The target was a transcription cofactor from Solanum, or possibly a single domain of one. The site was a helical face with hydrophobic residues in the middle and charged ones along the edge, and the binder was a two-helix miniprotein of 65 residues.

Target sequence: MEMNIDNNTPAPVHSTVQTENENGVDWQEELYQKIKSMKEMYLSDVNNLYEKIASEVQHSLPNDRIEKLKMLKMTLERIMLFLRLNKHDINLVQKEKLPSVEKHISFFLSGKNLHKPTSSPMQG

Starting binder sequence: NEELEALLEIMQSLKEEYKRLVLEVISNSKINKKDIEYYKKKLRKLYTLIIDVMAEYVKLFDRDQ

Here is the predicted structure of the unmutated complex.
Amino acid sequence: MEMNIDNNTPAPVHSTVQTENENGVDWQEELYQKIKSMKEMYLSDVNNLYEKIASEVQHSLPNDRIEKLKMLKMTLERIMLFLRLNKHDINLVQKEKLPSVEKHISFFLSGKNLHKPTSSPMQG
Amino acid sequence: NEELEALLEIMQSLKEEYKRLVLEVISNSKINKKDIEYYKKKLRKLYTLIIDVMAEYVKLFDRDQ
Repeated sequence: MEMNIDNNTPAPVHSTVQTENENGVDWQEELYQKIKSMKEMYLSDVNNLYEKIASEVQHSLPNDRIEKLKMLKMTLERIMLFLRLNKHDINLVQKEKLPSVEKHISFFLSGKNLHKPTSSPMQG
Repeated sequence: NEELEALLEIMQSLKEEYKRLVLEVISNSKINKKDIEYYKKKLRKLYTLIIDVMAEYVKLFDRDQ
């Protein structure tokens, strides 16, 4: 009698073995929790930057600036797809991408307050 | 990765200047329309430079992969 909610997993036997390691620590679950934490911390700001850049792509005439904007748009789209990964999509390729995604987010959001107006005390 | 470090310093400087200009606008209760246009123009130029630095970062990162 095994049990528990573990019998609730629909996974075939051959697909479940890859998620556990010798220490009993599920590295895939640990990575998923890290990605989920990054999503909670950063996805909103990443999406705001994306929408601003995507809007500029739509309203720009073709020129050398549009190429830069399109590249950034695609990069931000890939980052947002990464942040939205679910656990069963996470494999070694995704594990290797995590440091790169963190570096891009850190760079794009450094000093992330490209100042959105905040209420300041009125003086007059 | 000296190039990446240089881009980080440039990005930080640009974003600090952007923030400083926004704070100048917010803290000036007597700002007029001519001043608003001046600040909009400067902020747009800084935003454009920030976009350029982001693009360079991505290109440099992709080259090193």

All structures and binding outcomes here came from computation, and none was measured.

At the start, binder I51, M54 and V58 covered a greasy patch formed by target L49, I53, M71, L72 and F108. Binder L7, L8, M11, V53 and Y57 gathered around target F107. At the edge, binder R44 formed a salt bridge with target E56, and binder D52 paired with target R65 and K68. Every substitution was made in the binder and judged against the parent sequence, meaning the best design up to that point.

The first design, R44E+D52L, was predicted to weaken binding greatly. The model could no longer place the binder with confidence. E44 would put a negative charge opposite target E56, and L52 could not pair with target R65 or K68. Lost charge complementarity was a likely cause, though the two effects could not be separated.

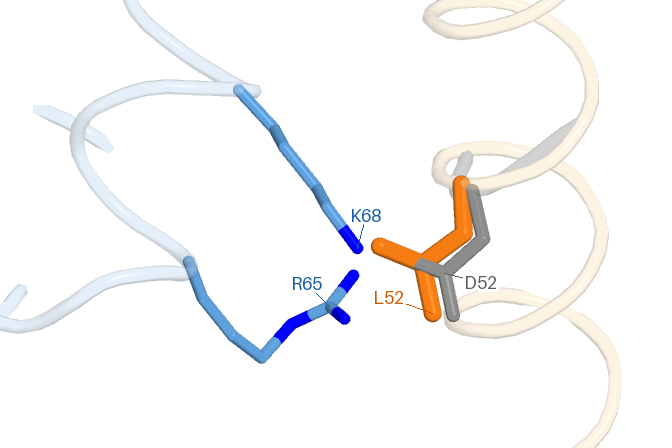
D52L near target R65 and K68, with the variant laid onto the earlier pose, the old side chain in gray, the new one in orange and target residues in blue. Here and below, any dashes link polar atoms that lie close in one sampled model; only those that persist from model to model count as bonds in the text.

A55V, on the second helix, was a poorer predicted binder. Alanine had touched target K68, and valine also reached M71 and L72, but the backbone hydrogen bond between binder T48 and target R65 disappeared. The added bulk may have nudged the helix in this sequence.

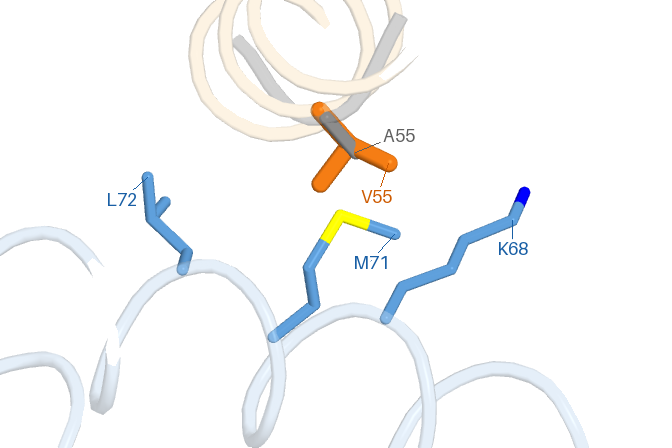
A55V with target K68, M71 and L72.

K15P+Y18E was far less likely to bind, by the model, and yielded no reliable pose. Binder K15 had hydrogen-bonded to the backbone of target F108 and S110, while Y18 had no consistent partner. Proline cannot make those bonds and tends to disrupt helices, so it was the natural suspect, but the glutamate may have contributed.

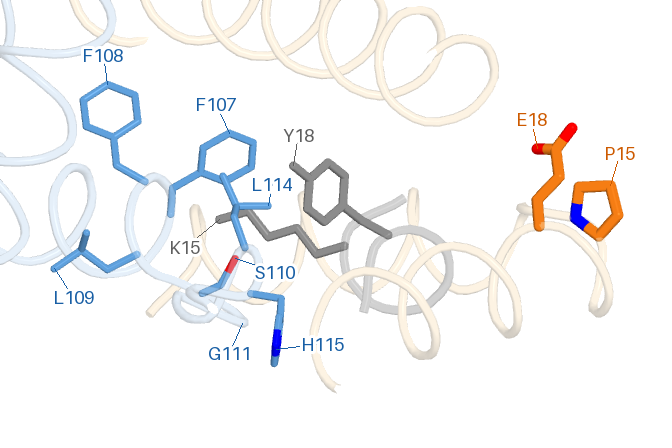
K15P+Y18E laid onto the earlier pose, beside target F107 through G111, L114 and H115.

M11I+I26E was expected to enhance affinity. Isoleucine at position 11 lay against target F107, as methionine had, and neither residue at position 26 made lasting contact. Binder T48 lost its hydrogen bond to R65, and V53 its packing on F107, so the contacts did not explain the gain. This became the parent sequence.

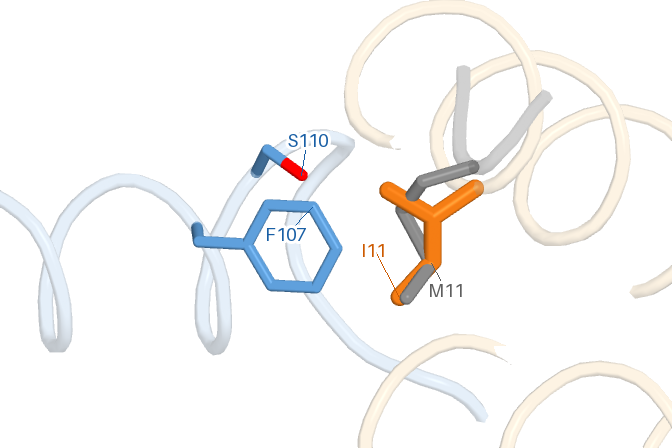
M11I with target F107 and S110.

E26L+F61Q underperformed that parent in silico. Position 26 still had no steady partner. At the end of the second helix, binder F61 had spanned target S100, K103 and H104, whereas glutamine reached only H104. Reduced hydrophobic coverage plausibly mattered, even though binder Y57 gained contact with F108.

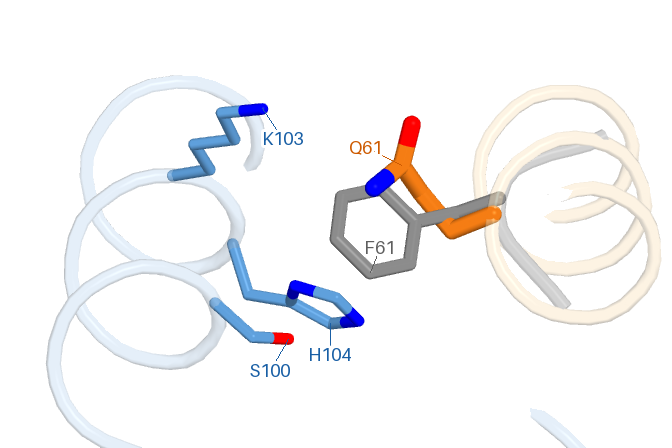
F61Q with target S100, K103 and H104.

Next came K19N+Y47F, which was predicted to strengthen binding. Binder K19 had made no regular contact, but N19 hydrogen-bonded to the backbone of target N113 and H115 and rested against L114 and H115. A short amide is well suited to meeting exposed loop backbone. Farther along that loop, binder V22 now touched P117 and E26 bonded to the backbone of T118. Binder F47 kept the tyrosine's packing on target K52, E56 and L114, giving up its hydrogen bond to E56. Engaging the loop seemed the likely benefit, although neither substitution was tested alone. Both were carried forward.

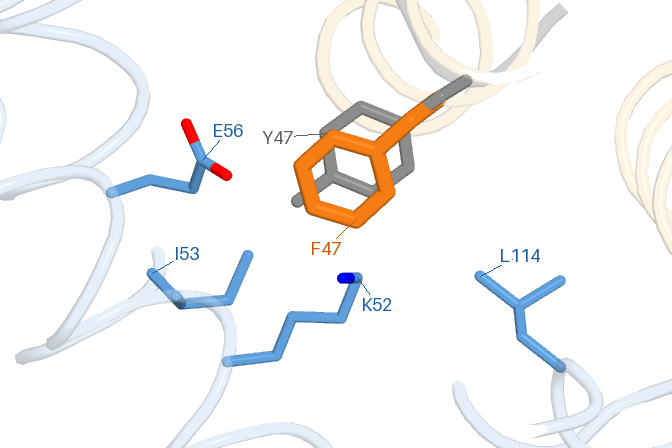
Y47F with target K52, I53, E56 and L114.

With Y18F+I51Y, affinity was expected to fall sharply. The binder adopted a different pose, with position 18 moving from target L114 to L72. Binder I51 had nestled among target I53, L69 and L72, while Y51 found no stable contact. The tyrosine was probably too large for that space, though losing the hydroxyl at position 18 could also have played a part.

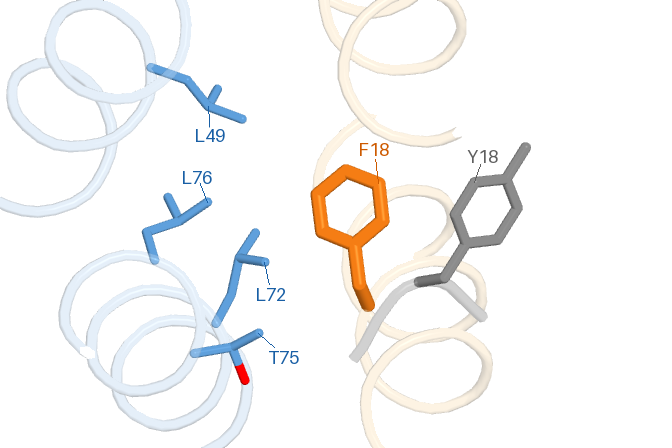
Y18F near target L49, L72, T75 and L76, with the old binder laid onto the new pose.

A55V, tried on the current parent, left predicted binding about the same. Valine again extended the contact from target K68 to M71 and L72. This parent already lacked the T48 hydrogen bond, which may explain the different result. In neither setting did the extra contact bring a predicted gain, and alanine stayed.

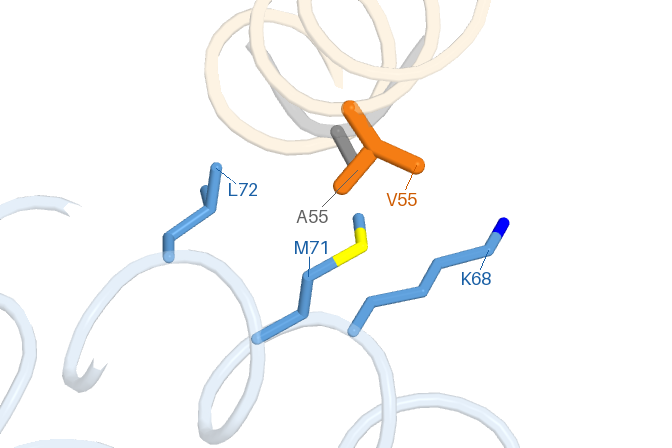
A55V with target K68, M71 and L72.

Y57F+F61L performed much like the parent in silico. Binder Y57 had hydrogen-bonded to target H104 and packed on H104, F107 and F108. Phenylalanine lost the hydrogen bonding and F108 but lay along K103, H104 and F107. Binder L61 kept K103 and H104, and V53 regained F107. Hydrophobic coverage appeared sufficient here, though the design was not adopted.

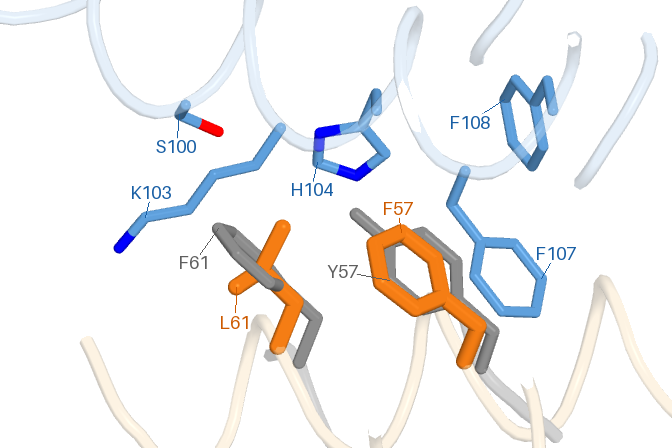
Y57F+F61L with target S100, K103, H104, F107 and F108.

L7A+V58A was a much poorer predicted binder. Binder A7 still touched target F107, but position 58 moved from M71 and F108 to L72 and T75. Binder F61 picked up T75 and V101, and D62 paired with R78, while the hydrogen bonds from E26 to T118 and from Y57 to H104 vanished. Smaller side chains may have let the binder slip out of its seat.

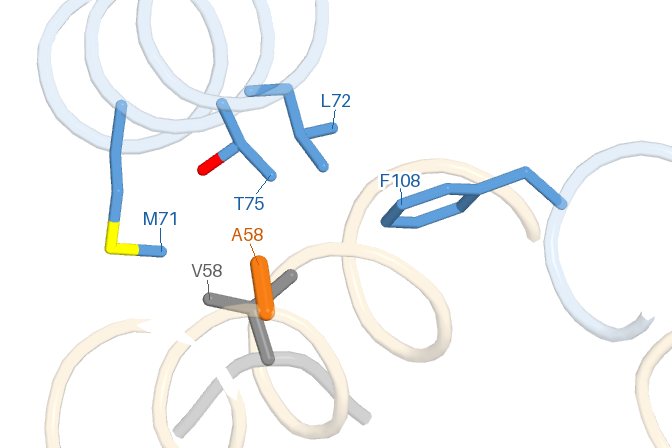
V58A with target M71, L72, T75 and F108.

E26D+R44T made little difference to predicted affinity. Binder D26 kept the backbone bond to target T118, also bonded to its side chain, and packed on P117 and T118. Binder I36 and Y39 reached target M122. Meanwhile, T44 lost the salt bridge to E56, and D52 lost the one to R65. Gains and losses may have cancelled, and the parent was kept.

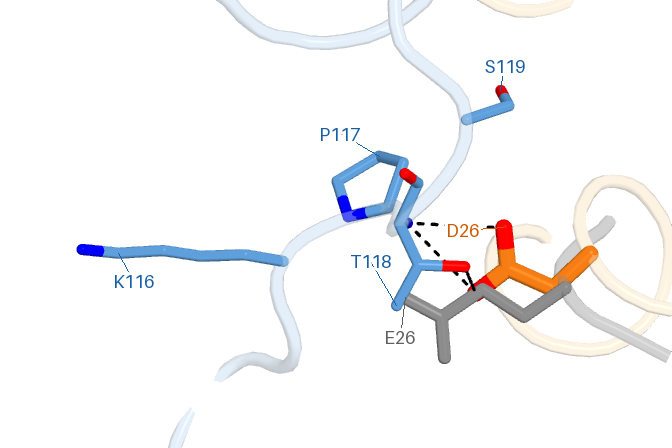
E26D with target K116, P117, T118 and S119.

V53T was likewise about neutral by the model. Both side chains only grazed target F107, so a polar group of similar size probably cost little. Elsewhere, binder Q12 gained a hydrogen bond to target S110 and R44 lost its salt bridge. Valine remained.

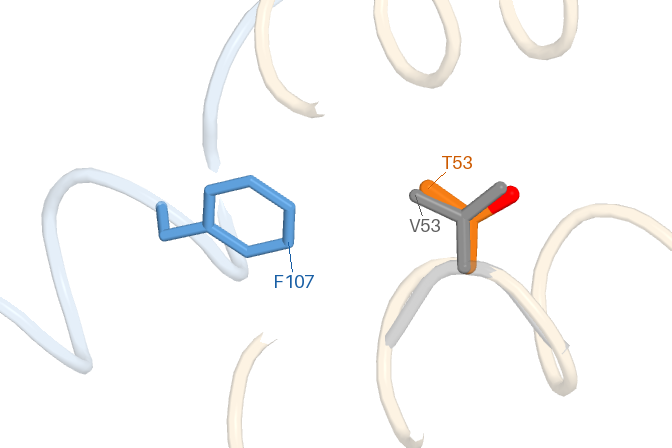
V53T with target F107.

Y57W outperformed the parent in silico. Tryptophan gave up the tyrosine's hydrogen bonding to target H104 and its contact with F108, and lay across K103, H104 and F107. Binder M54 gained F107 and D62 bonded to H104, while L7 left F107 and I51 left I53. Since phenylalanine had touched the same residues with no gain, albeit alongside F61L, the broader indole ring may have covered them better. This became the new parent.

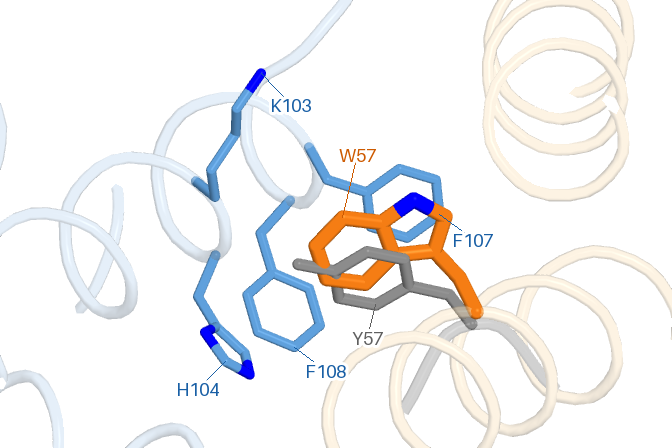
Y57W with target K103, H104, F107 and F108.

I51W+D52Q was predicted to weaken binding severely. The pose changed, and neither new residue held a contact. Packing on target L69 and L72 was lost, along with the salt bridges to R65 and K68. The result again suggested little room for an aromatic at position 51, but removing the charge could also have been responsible.

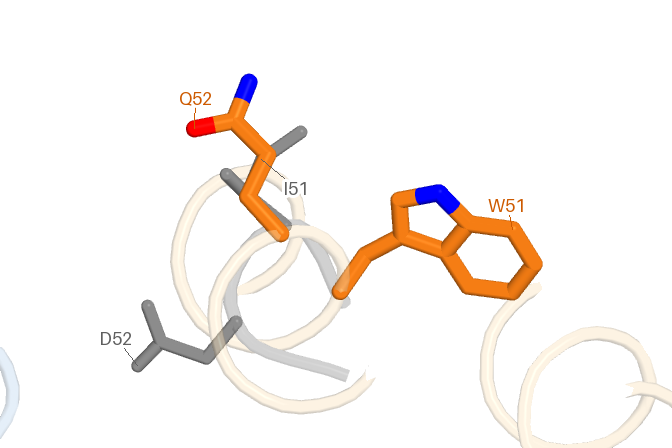
I51W+D52Q, with the old binder laid onto the new pose and no target residue close enough to draw.

For I51V, expected affinity was essentially unchanged. Valine kept target L69 and let go of L72, suggesting that this position tolerated slight trimming. Isoleucine was retained.

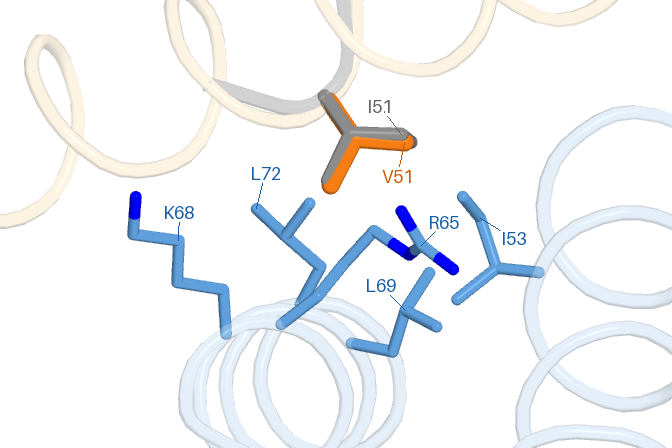
I51V with target I53, R65, K68, L69 and L72.

K40R was about as likely to bind as its parent, by the model. Binder K40 had packed on target M122 and hydrogen-bonded to the backbone of P121. Arginine kept only the packing, so that bond seemed to matter little, and lysine stayed.

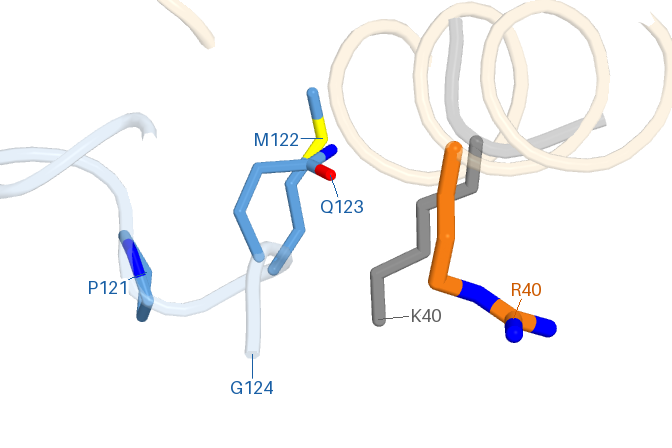
K40R with target P121, M122, Q123 and G124.

The best design overall was M11I+K19N+I26E+Y47F+Y57W, a far better predicted binder than the starting sequence, with a confidently modelled interface.

Final binder sequence: NEELEALLEIIQSLKEEYNRLVLEVESNSKINKKDIEYYKKKLRKLFTLIIDVMAEWVKLFDRDQ

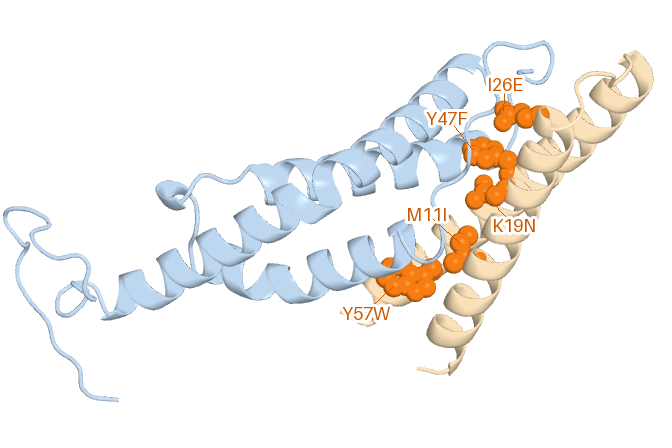
The final complex, with the target in pale blue, the binder in pale orange and side chains that differ from the start as orange spheres.

The predictions favored a hydrophobic center, with a branched aliphatic residue at binder position 51, methionine at 54 and valine at 58 covering target L49, L69, M71, L72 and F108. Alanine sufficed at 55. Around target K103, H104 and F107, they favored tryptophan at 57 and a hydrophobic residue at 61, with L8 and I11 also resting on F107.

The preferred edges were polar, with binder D52 facing target R65 and K68, R44 facing E56, and K15, N19 and an acidic residue at 26 bonding to the target backbone between F108 and T118. Binder F47 packed beside these on target K52, E56 and L114. The changes to avoid, each seen only in a paired design, were aromatics at 51, loss of charge at 52, an acid at 44, proline at 15, alanine at 58 and glutamine at 61.